# A helical minibinder against a Thermoprotei DUF3782 protein

The starting design is an 87-residue minibinder that lays its second and third helices against a helical surface of its target, a DUF3782 domain-containing protein from Thermoprotei.

Target sequence: MVIALREFSSLKEFIKSIDDEINELRKGLGELLRKLEEVRIRAEQERKIRELLSKLGRELPSALPNVIDFKNTRLILNPTPEQEVSSLEQAVESINNRVTYLQAIRKDLEVLGASDIEVKVVVIYVEGLPRIILLKM

Starting binder: NAIDEFARRALENKTSNQAWNLVMAFFRAYRKVKREWLEAKRRDPGSPKARRLGKKAALLLGLTFALLRRYDKMIENGDGDDDRRRR

Backbone model:
Amino acid sequence: MVIALREFSSLKEFIKSIDDEINELRKGLGELLRKLEEVRIRAEQERKIRELLSKLGRELPSALPNVIDFKNTRLILNPTPEQEVSSLEQAVESINNRVTYLQAIRKDLEVLGASDIEVKVVVIYVEGLPRIILLKM
Amino acid sequence: NAIDEFARRALENKTSNQAWNLVMAFFRAYRKVKREWLEAKRRDPGSPKARRLGKKAALLLGLTFALLRRYDKMIENGDGDDDRRRR
Repeated sequence: MVIALREFSSLKEFIKSIDDEINELRKGLGELLRKLEEVRIRAEQERKIRELLSKLGRELPSALPNVIDFKNTRLILNPTPEQEVSSLEQAVESINNRVTYLQAIRKDLEVLGASDIEVKVVVIYVEGLPRIILLKM
Repeated sequence: NAIDEFARRALENKTSNQAWNLVMAFFRAYRKVKREWLEAKRRDPGSPKARRLGKKAALLLGLTFALLRRYDKMIENGDGDDDRRRR
């Protein structure tokens, strides 16, 4: 669990930081989705080649098992395109969950933003997400 | 062609937030159908159900990428985020 503390001179400055993080996460998500598209194109090309070779009687040997489960982690040696695709898909979902969480906080704070008095804002982040917001007069 | 036209129409008059939400909605639909496809394939690889689900997943992913390309153009041009147009 990673904990960080940040201070903002106003609630508006904190809200801006949320908007900035959402934009950066969306940019990263777009890059992951474009990478996913690229890997899928290669996977289809490789699949078509394997099918052609099989019809010509030139079957490629089966690969050795390529997944090693350690106690707390998984190692994939020379991942297939489909293994890489699956990993990218999981990452996109996980990162978009962070976007959704930040959007929810942003919406909750809109109720308070119209009466933005001068307060110092101290935010406690857990695993990179705002968890506790301290308003100091 | 038809996919690109769908993406164009779907994002017409949308804000960038709405457009992104639609990209992710189609991606999540793709993921749900892919899970169903893999299960159907595990039970009966050649079944009509497995083939139908595979085609549906491919279509949803294609739509996701077309929407993403349209979203990228929207961001590059500054369309959909003009606060002056809020009412």

Along binder helix 2, Trp20, Met24 and Phe27 cover a patch that includes target Leu29, Leu33 and Val92, while binder Tyr30, Arg31 and Lys34 gather around target Glu89. Helix 3 follows the target from Leu33 to Arg40, mixing nonpolar contacts with salt bridges.

Every structure and effect on binding described here is a computed estimate, not a measurement. Each variant makes one substitution in the incumbent, the best design up to that point, and is compared with it.

## Polar contacts along both helices

If tyrosine 30 to leucine is engineered into helix 2, the target is predicted to find the binder a much looser partner. Tyr30 rests against target Glu89 and hydrogen-bonds to it, whereas leucine, shorter and without a hydroxyl, makes no lasting contact. Binder salt bridges to target Glu82 and Glu37 also disappear, and a new one to Glu93 evidently does not compensate.

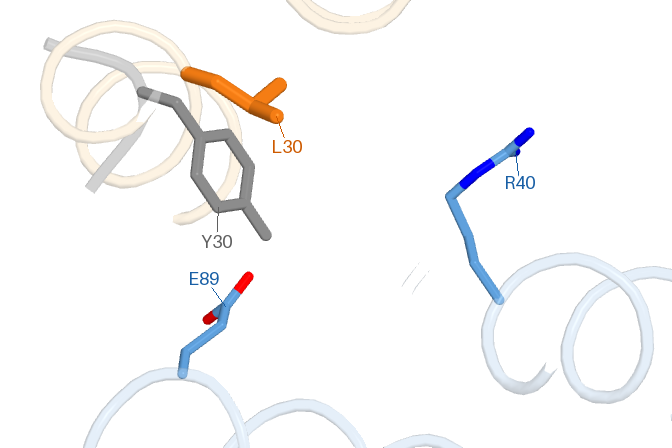
Binder tyrosine 30 (gray) to leucine (orange), with target Arg40 and Glu89 in blue. These views use one predicted model apiece and draw its polar contacts as dashes; the text follows the consensus of the predictions, so the two can differ.

The computed effect of aspartate 72 to asparagine, in helix 3, is detrimental to binding. Asp72 forms a salt bridge with target Arg34, while the similarly sized but neutral amide finds no steady partner. This suggests that negative charge near Arg34 is useful.

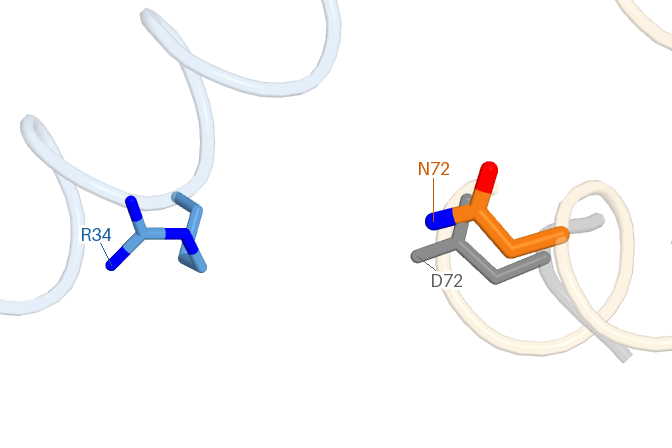
Binder aspartate 72 to asparagine, with target Arg34.

Introducing leucine 61 to asparagine in helix 3 is expected to leave binding about the same. Both side chains lie against target Arg40. Asparagine adds a hydrogen bond to target Glu37, but binder Arg69 loses its salt bridge to that residue, so the changes may cancel. The incumbent keeps leucine.

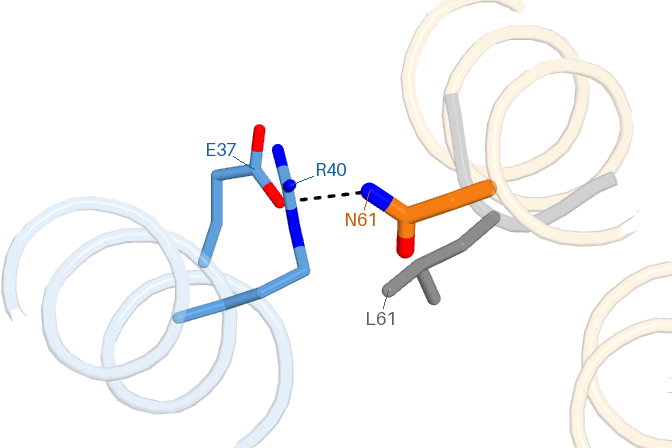
Binder leucine 61 to asparagine, with target Glu37 and Arg40.

Following arginine 31 to asparagine in helix 2, the modelled complex shows impaired binding. The long, positive arginine lies along target Glu89 and pairs with both Glu89 and Glu93. Asparagine offers only a hydrogen bond to Glu93, probably a poor exchange on so acidic a surface.

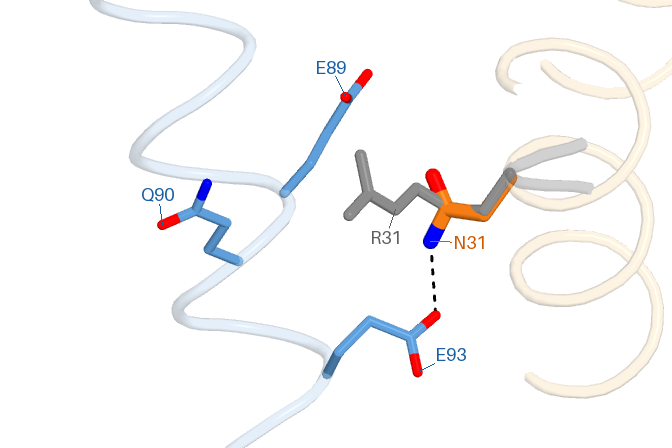
Binder arginine 31 to asparagine, with target Glu89, Gln90 and Glu93.

## Nonpolar side chains facing target Val92 and Arg40

Methionine 24 to phenylalanine, within helix 2, is predicted to disfavor binding. Either residue touches target Val92 and Asn96, so the contacts do not explain the result. A flexible methionine may simply fit this spot better than a rigid ring.

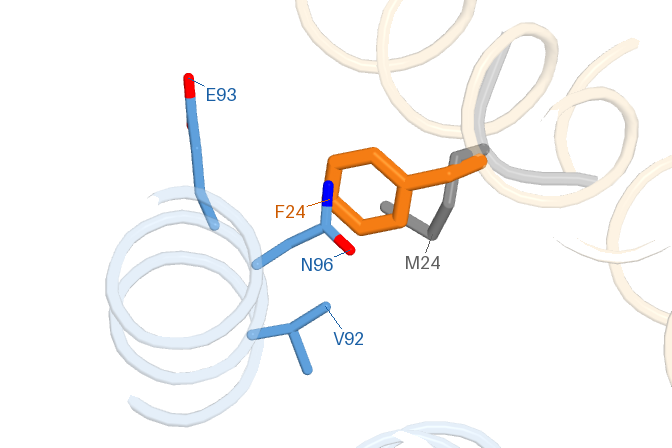
Binder methionine 24 to phenylalanine, with target Val92, Glu93 and Asn96.

With leucine 61 to isoleucine built into helix 3, the target is expected to find a tighter partner. Isoleucine meets target Arg40 just as leucine does, but branches closer to the backbone, which may adjust how the helices sit. Binder Phe65 now reaches Arg40 too, and binder Asn21 hydrogen-bonds to target Gln103, although binder Trp20 and Met24 lose contact with target Asn96 and Val92, respectively. Which change matters most is unclear. This variant becomes the incumbent.

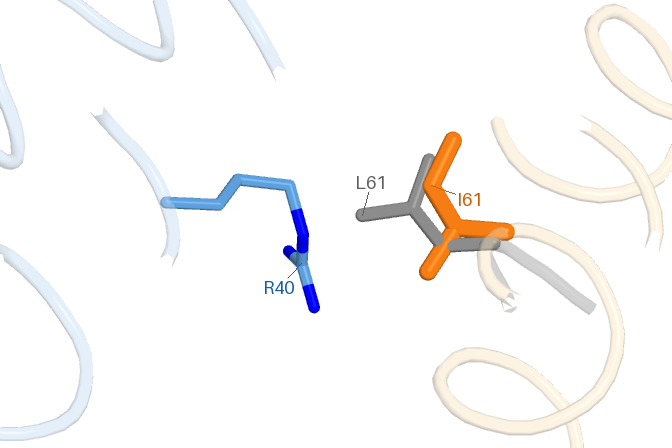
Binder leucine 61 to isoleucine, with target Arg40.

## Around target Glu89, Leu33 and Glu37

The predicted effect of lysine 34 to leucine, in helix 2, is strongly detrimental. Lys34 lies against target Glu89 and forms a salt bridge with it, while leucine only grazes it. Lost charge and reach are the likely causes, and binder Asn21 also gives up its bond to target Gln103.

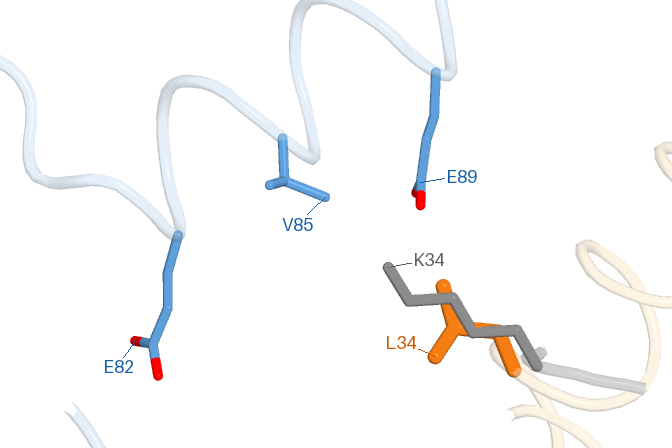
Binder lysine 34 to leucine, with target Glu82, Val85 and Glu89.

Introducing phenylalanine 65 to leucine in helix 3 leaves computed binding roughly intact. The ring covers target Leu36, Glu37 and Arg40, whereas leucine settles on Leu33 and Glu37, with mixed gains and losses elsewhere. A smaller nonpolar side chain apparently suffices, but the incumbent retains Phe65.

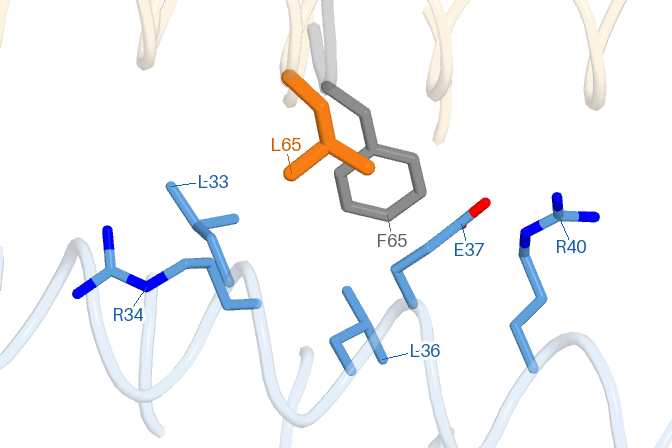
Binder phenylalanine 65 to leucine, with target Leu33, Leu36, Glu37 and Arg40.

Following phenylalanine 27 to lysine in helix 2, the complex shows severely impaired predicted binding. Phe27 sits among target Leu33, Glu89 and Val92. The lysine variant cannot be placed reliably on the target, so its contacts are unknown. Putting a charge between nonpolar leucine and valine is plausibly costly.

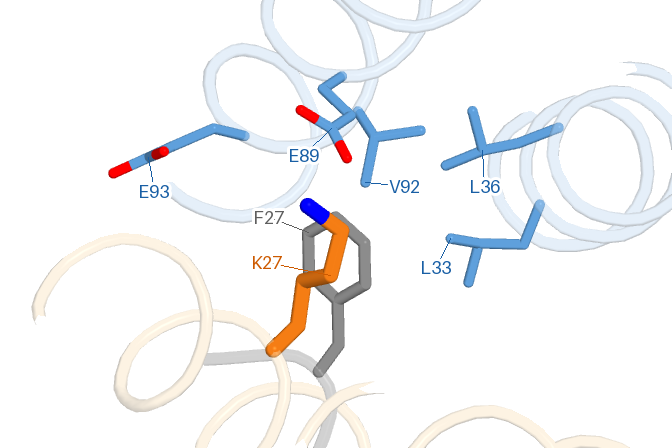
Binder phenylalanine 27 to lysine, with target Leu33, Glu89 and Val92.

If helix 2 instead carries tyrosine 30 to lysine, the binder is predicted to be a far looser partner. In this incumbent, Tyr30 leans on target Glu89 and hydrogen-bonds to both Glu89 and Arg40. Lysine forms a salt bridge with Glu89 but loses the packing and the link to Arg40, and binder Phe65 and Arg69 shed contacts too. Since leucine also fares badly, the position seems to need tyrosine's combination of ring and hydroxyl.

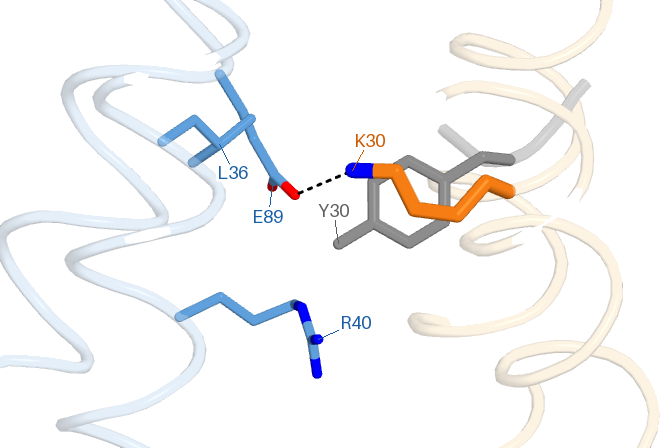
Binder tyrosine 30 to lysine, with target Leu36, Arg40 and Glu89.

The modelled effect of phenylalanine 27 to asparagine is detrimental to binding. The small amide only brushes target Leu33 and Val92, which the ring covers, and neighboring binder Tyr30 lets go of target Glu89. The penalty is milder than with lysine, consistent with one cost for losing the ring and another for adding charge.

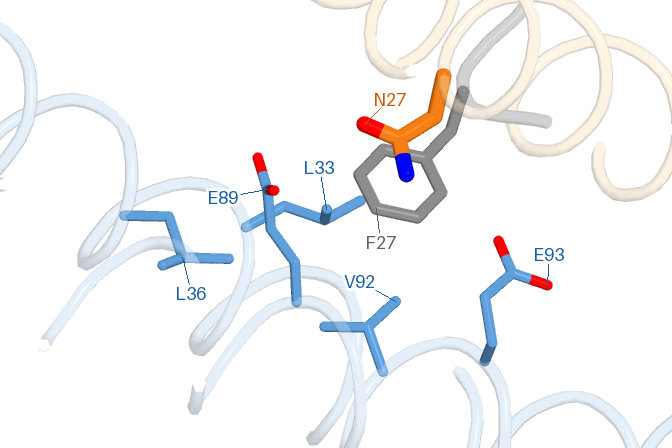
Binder phenylalanine 27 to asparagine, with target Leu33, Glu89 and Val92.

Introducing phenylalanine 65 to arginine is expected to lower binding. Arginine pairs with target Glu37, but binder Arg69 loses its own bridge there, and the ring's contacts with target Leu36 and Arg40 vanish. The binder appears to trade one salt bridge for another while giving up nonpolar coverage.

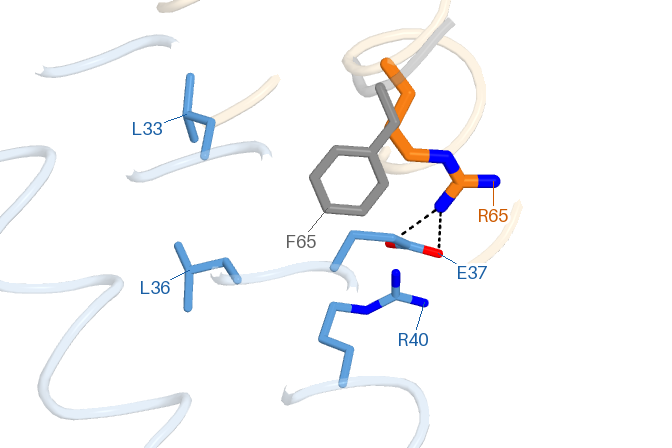
Binder phenylalanine 65 to arginine, with target Leu33, Leu36, Glu37 and Arg40.

Following phenylalanine 65 to tyrosine, the complex shows essentially unchanged computed binding. Tyrosine leaves target Leu36 and Arg40, lying on Leu33 and Glu37 and hydrogen-bonding to their backbone. Losses elsewhere, including binder Arg69's salt bridge, may offset those bonds. The substitution is not carried forward.

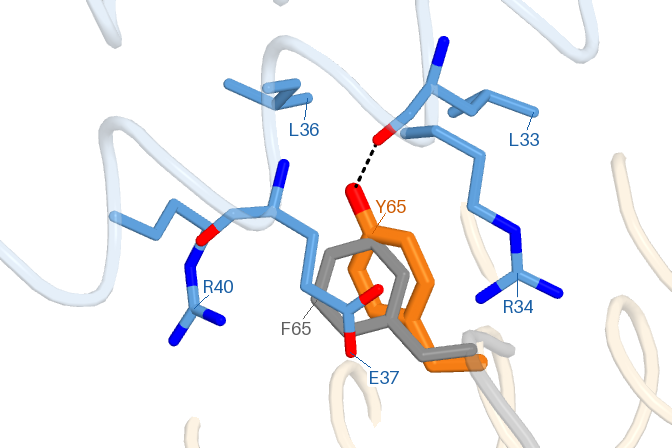
Binder phenylalanine 65 to tyrosine, with target Leu33, Leu36, Glu37 and Arg40.

## Helix 3 and the surrounding scaffold

Leucine 68 to glutamate, within helix 3, is predicted to favor binding. Leucine touches only target Leu33. Glutamate keeps that contact, adds target Gly30 and forms a salt bridge with target Arg34, which binder Asp72 relinquishes. Its methylene groups probably supply the packing while its carboxylate meets the charge. Elsewhere, binder Trp20 regains its bond to target Asn96, and binder Asn21 loses its bond to target Gln103. This variant, which also carries Ile61, becomes the incumbent.

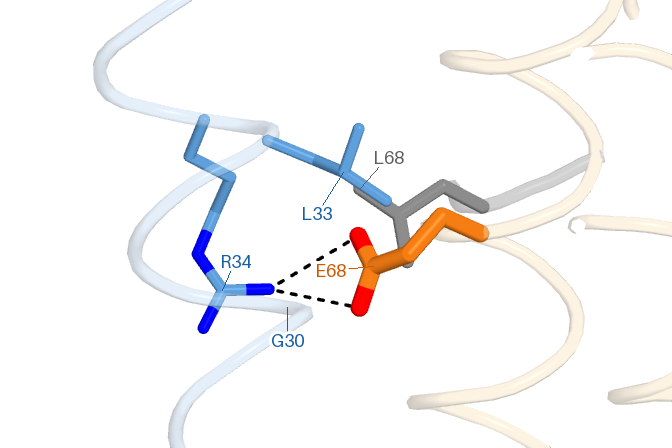
Binder leucine 68 to glutamate, with target Gly30, Leu33 and Arg34.

If valine 33 to alanine is engineered into helix 2, the target is expected to find much the same partner. Neither residue makes a persistent target contact, which probably explains why trimming the side chain matters little. Val33 stays.

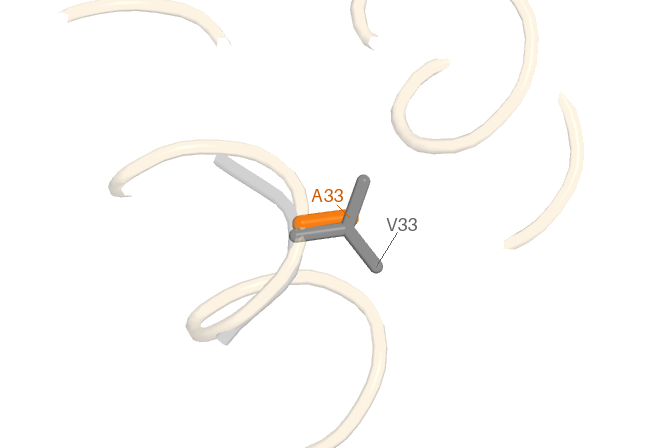
Binder valine 33 to alanine, with no target residue near enough to draw.

The computed effect of arginine 70 to glutamine, in helix 3, is about neutral. Neither side chain engages the target. Binder Asp72 recovers its bridge to target Arg34 without clear benefit, perhaps because binder Glu68 already supplies a countercharge. The incumbent is retained.

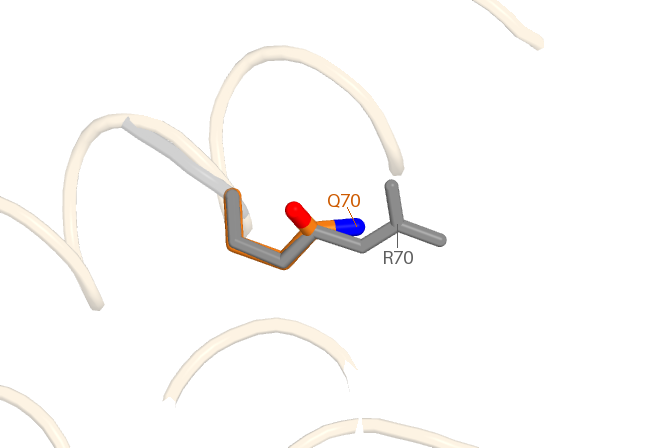
Binder arginine 70 to glutamine, with no target residue near enough to draw.

Introducing proline 48 to alanine in helix 3 is predicted to leave binding much as it is. The position has no stable target contact before or after, and freeing the backbone from proline's ring seems not to affect the interface. Pro48 is kept.

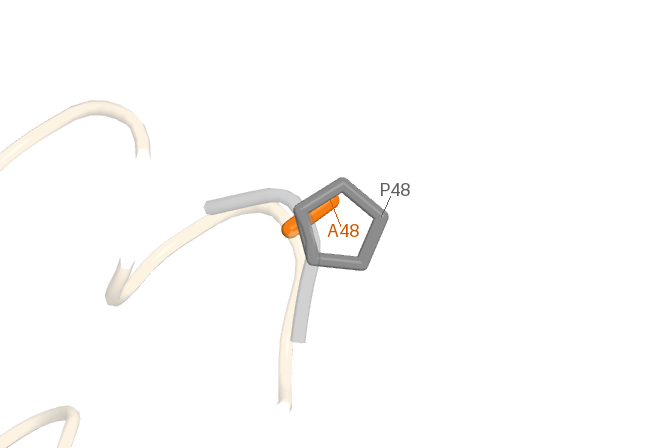
Binder proline 48 to alanine, with no target residue near enough to draw.

## The interface as a whole

The best design combines leucine 61 to isoleucine with leucine 68 to glutamate. It is predicted to bind far better than the starting design, and its interface is modelled with confidence.

Final binder: NAIDEFARRALENKTSNQAWNLVMAFFRAYRKVKREWLEAKRRDPGSPKARRLGKKAALLIGLTFALERRYDKMIENGDGDDDRRRR

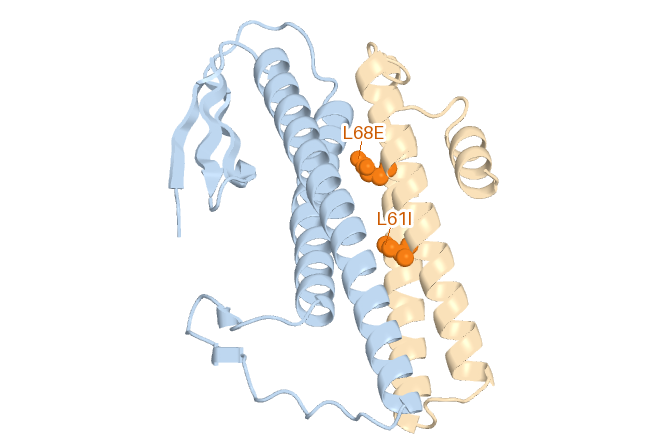
The final complex, with the target pale blue, the binder pale orange, and the substituted Ile61 and Glu68 side chains as orange spheres.

On binder helix 2, the predictions favor a nonpolar center, with a phenylalanine ring at 27 over target Leu33 and Val92 and a flexible methionine at 24. Beside it, they favor tyrosine at 30 and long, positive side chains at 31 and 34, facing the acidic patch around target Glu89. Binder Asn17 and Trp20 contact target Arg26, though neither is varied here.

On helix 3, they favor isoleucine at 61 against target Arg40, an uncharged packing residue at 65 (phenylalanine, leucine or tyrosine), and glutamate at 68, where it can both cover target Leu33 and pair with Arg34.

They argue against a polar or charged residue at binder position 27, phenylalanine at 24, arginine at 65, replacing Tyr30, and removing the charges that meet target Glu89 and Arg34. Across these variants, a new salt bridge accompanies a predicted gain when the substituted side chain also preserves the packing of the residue it replaces.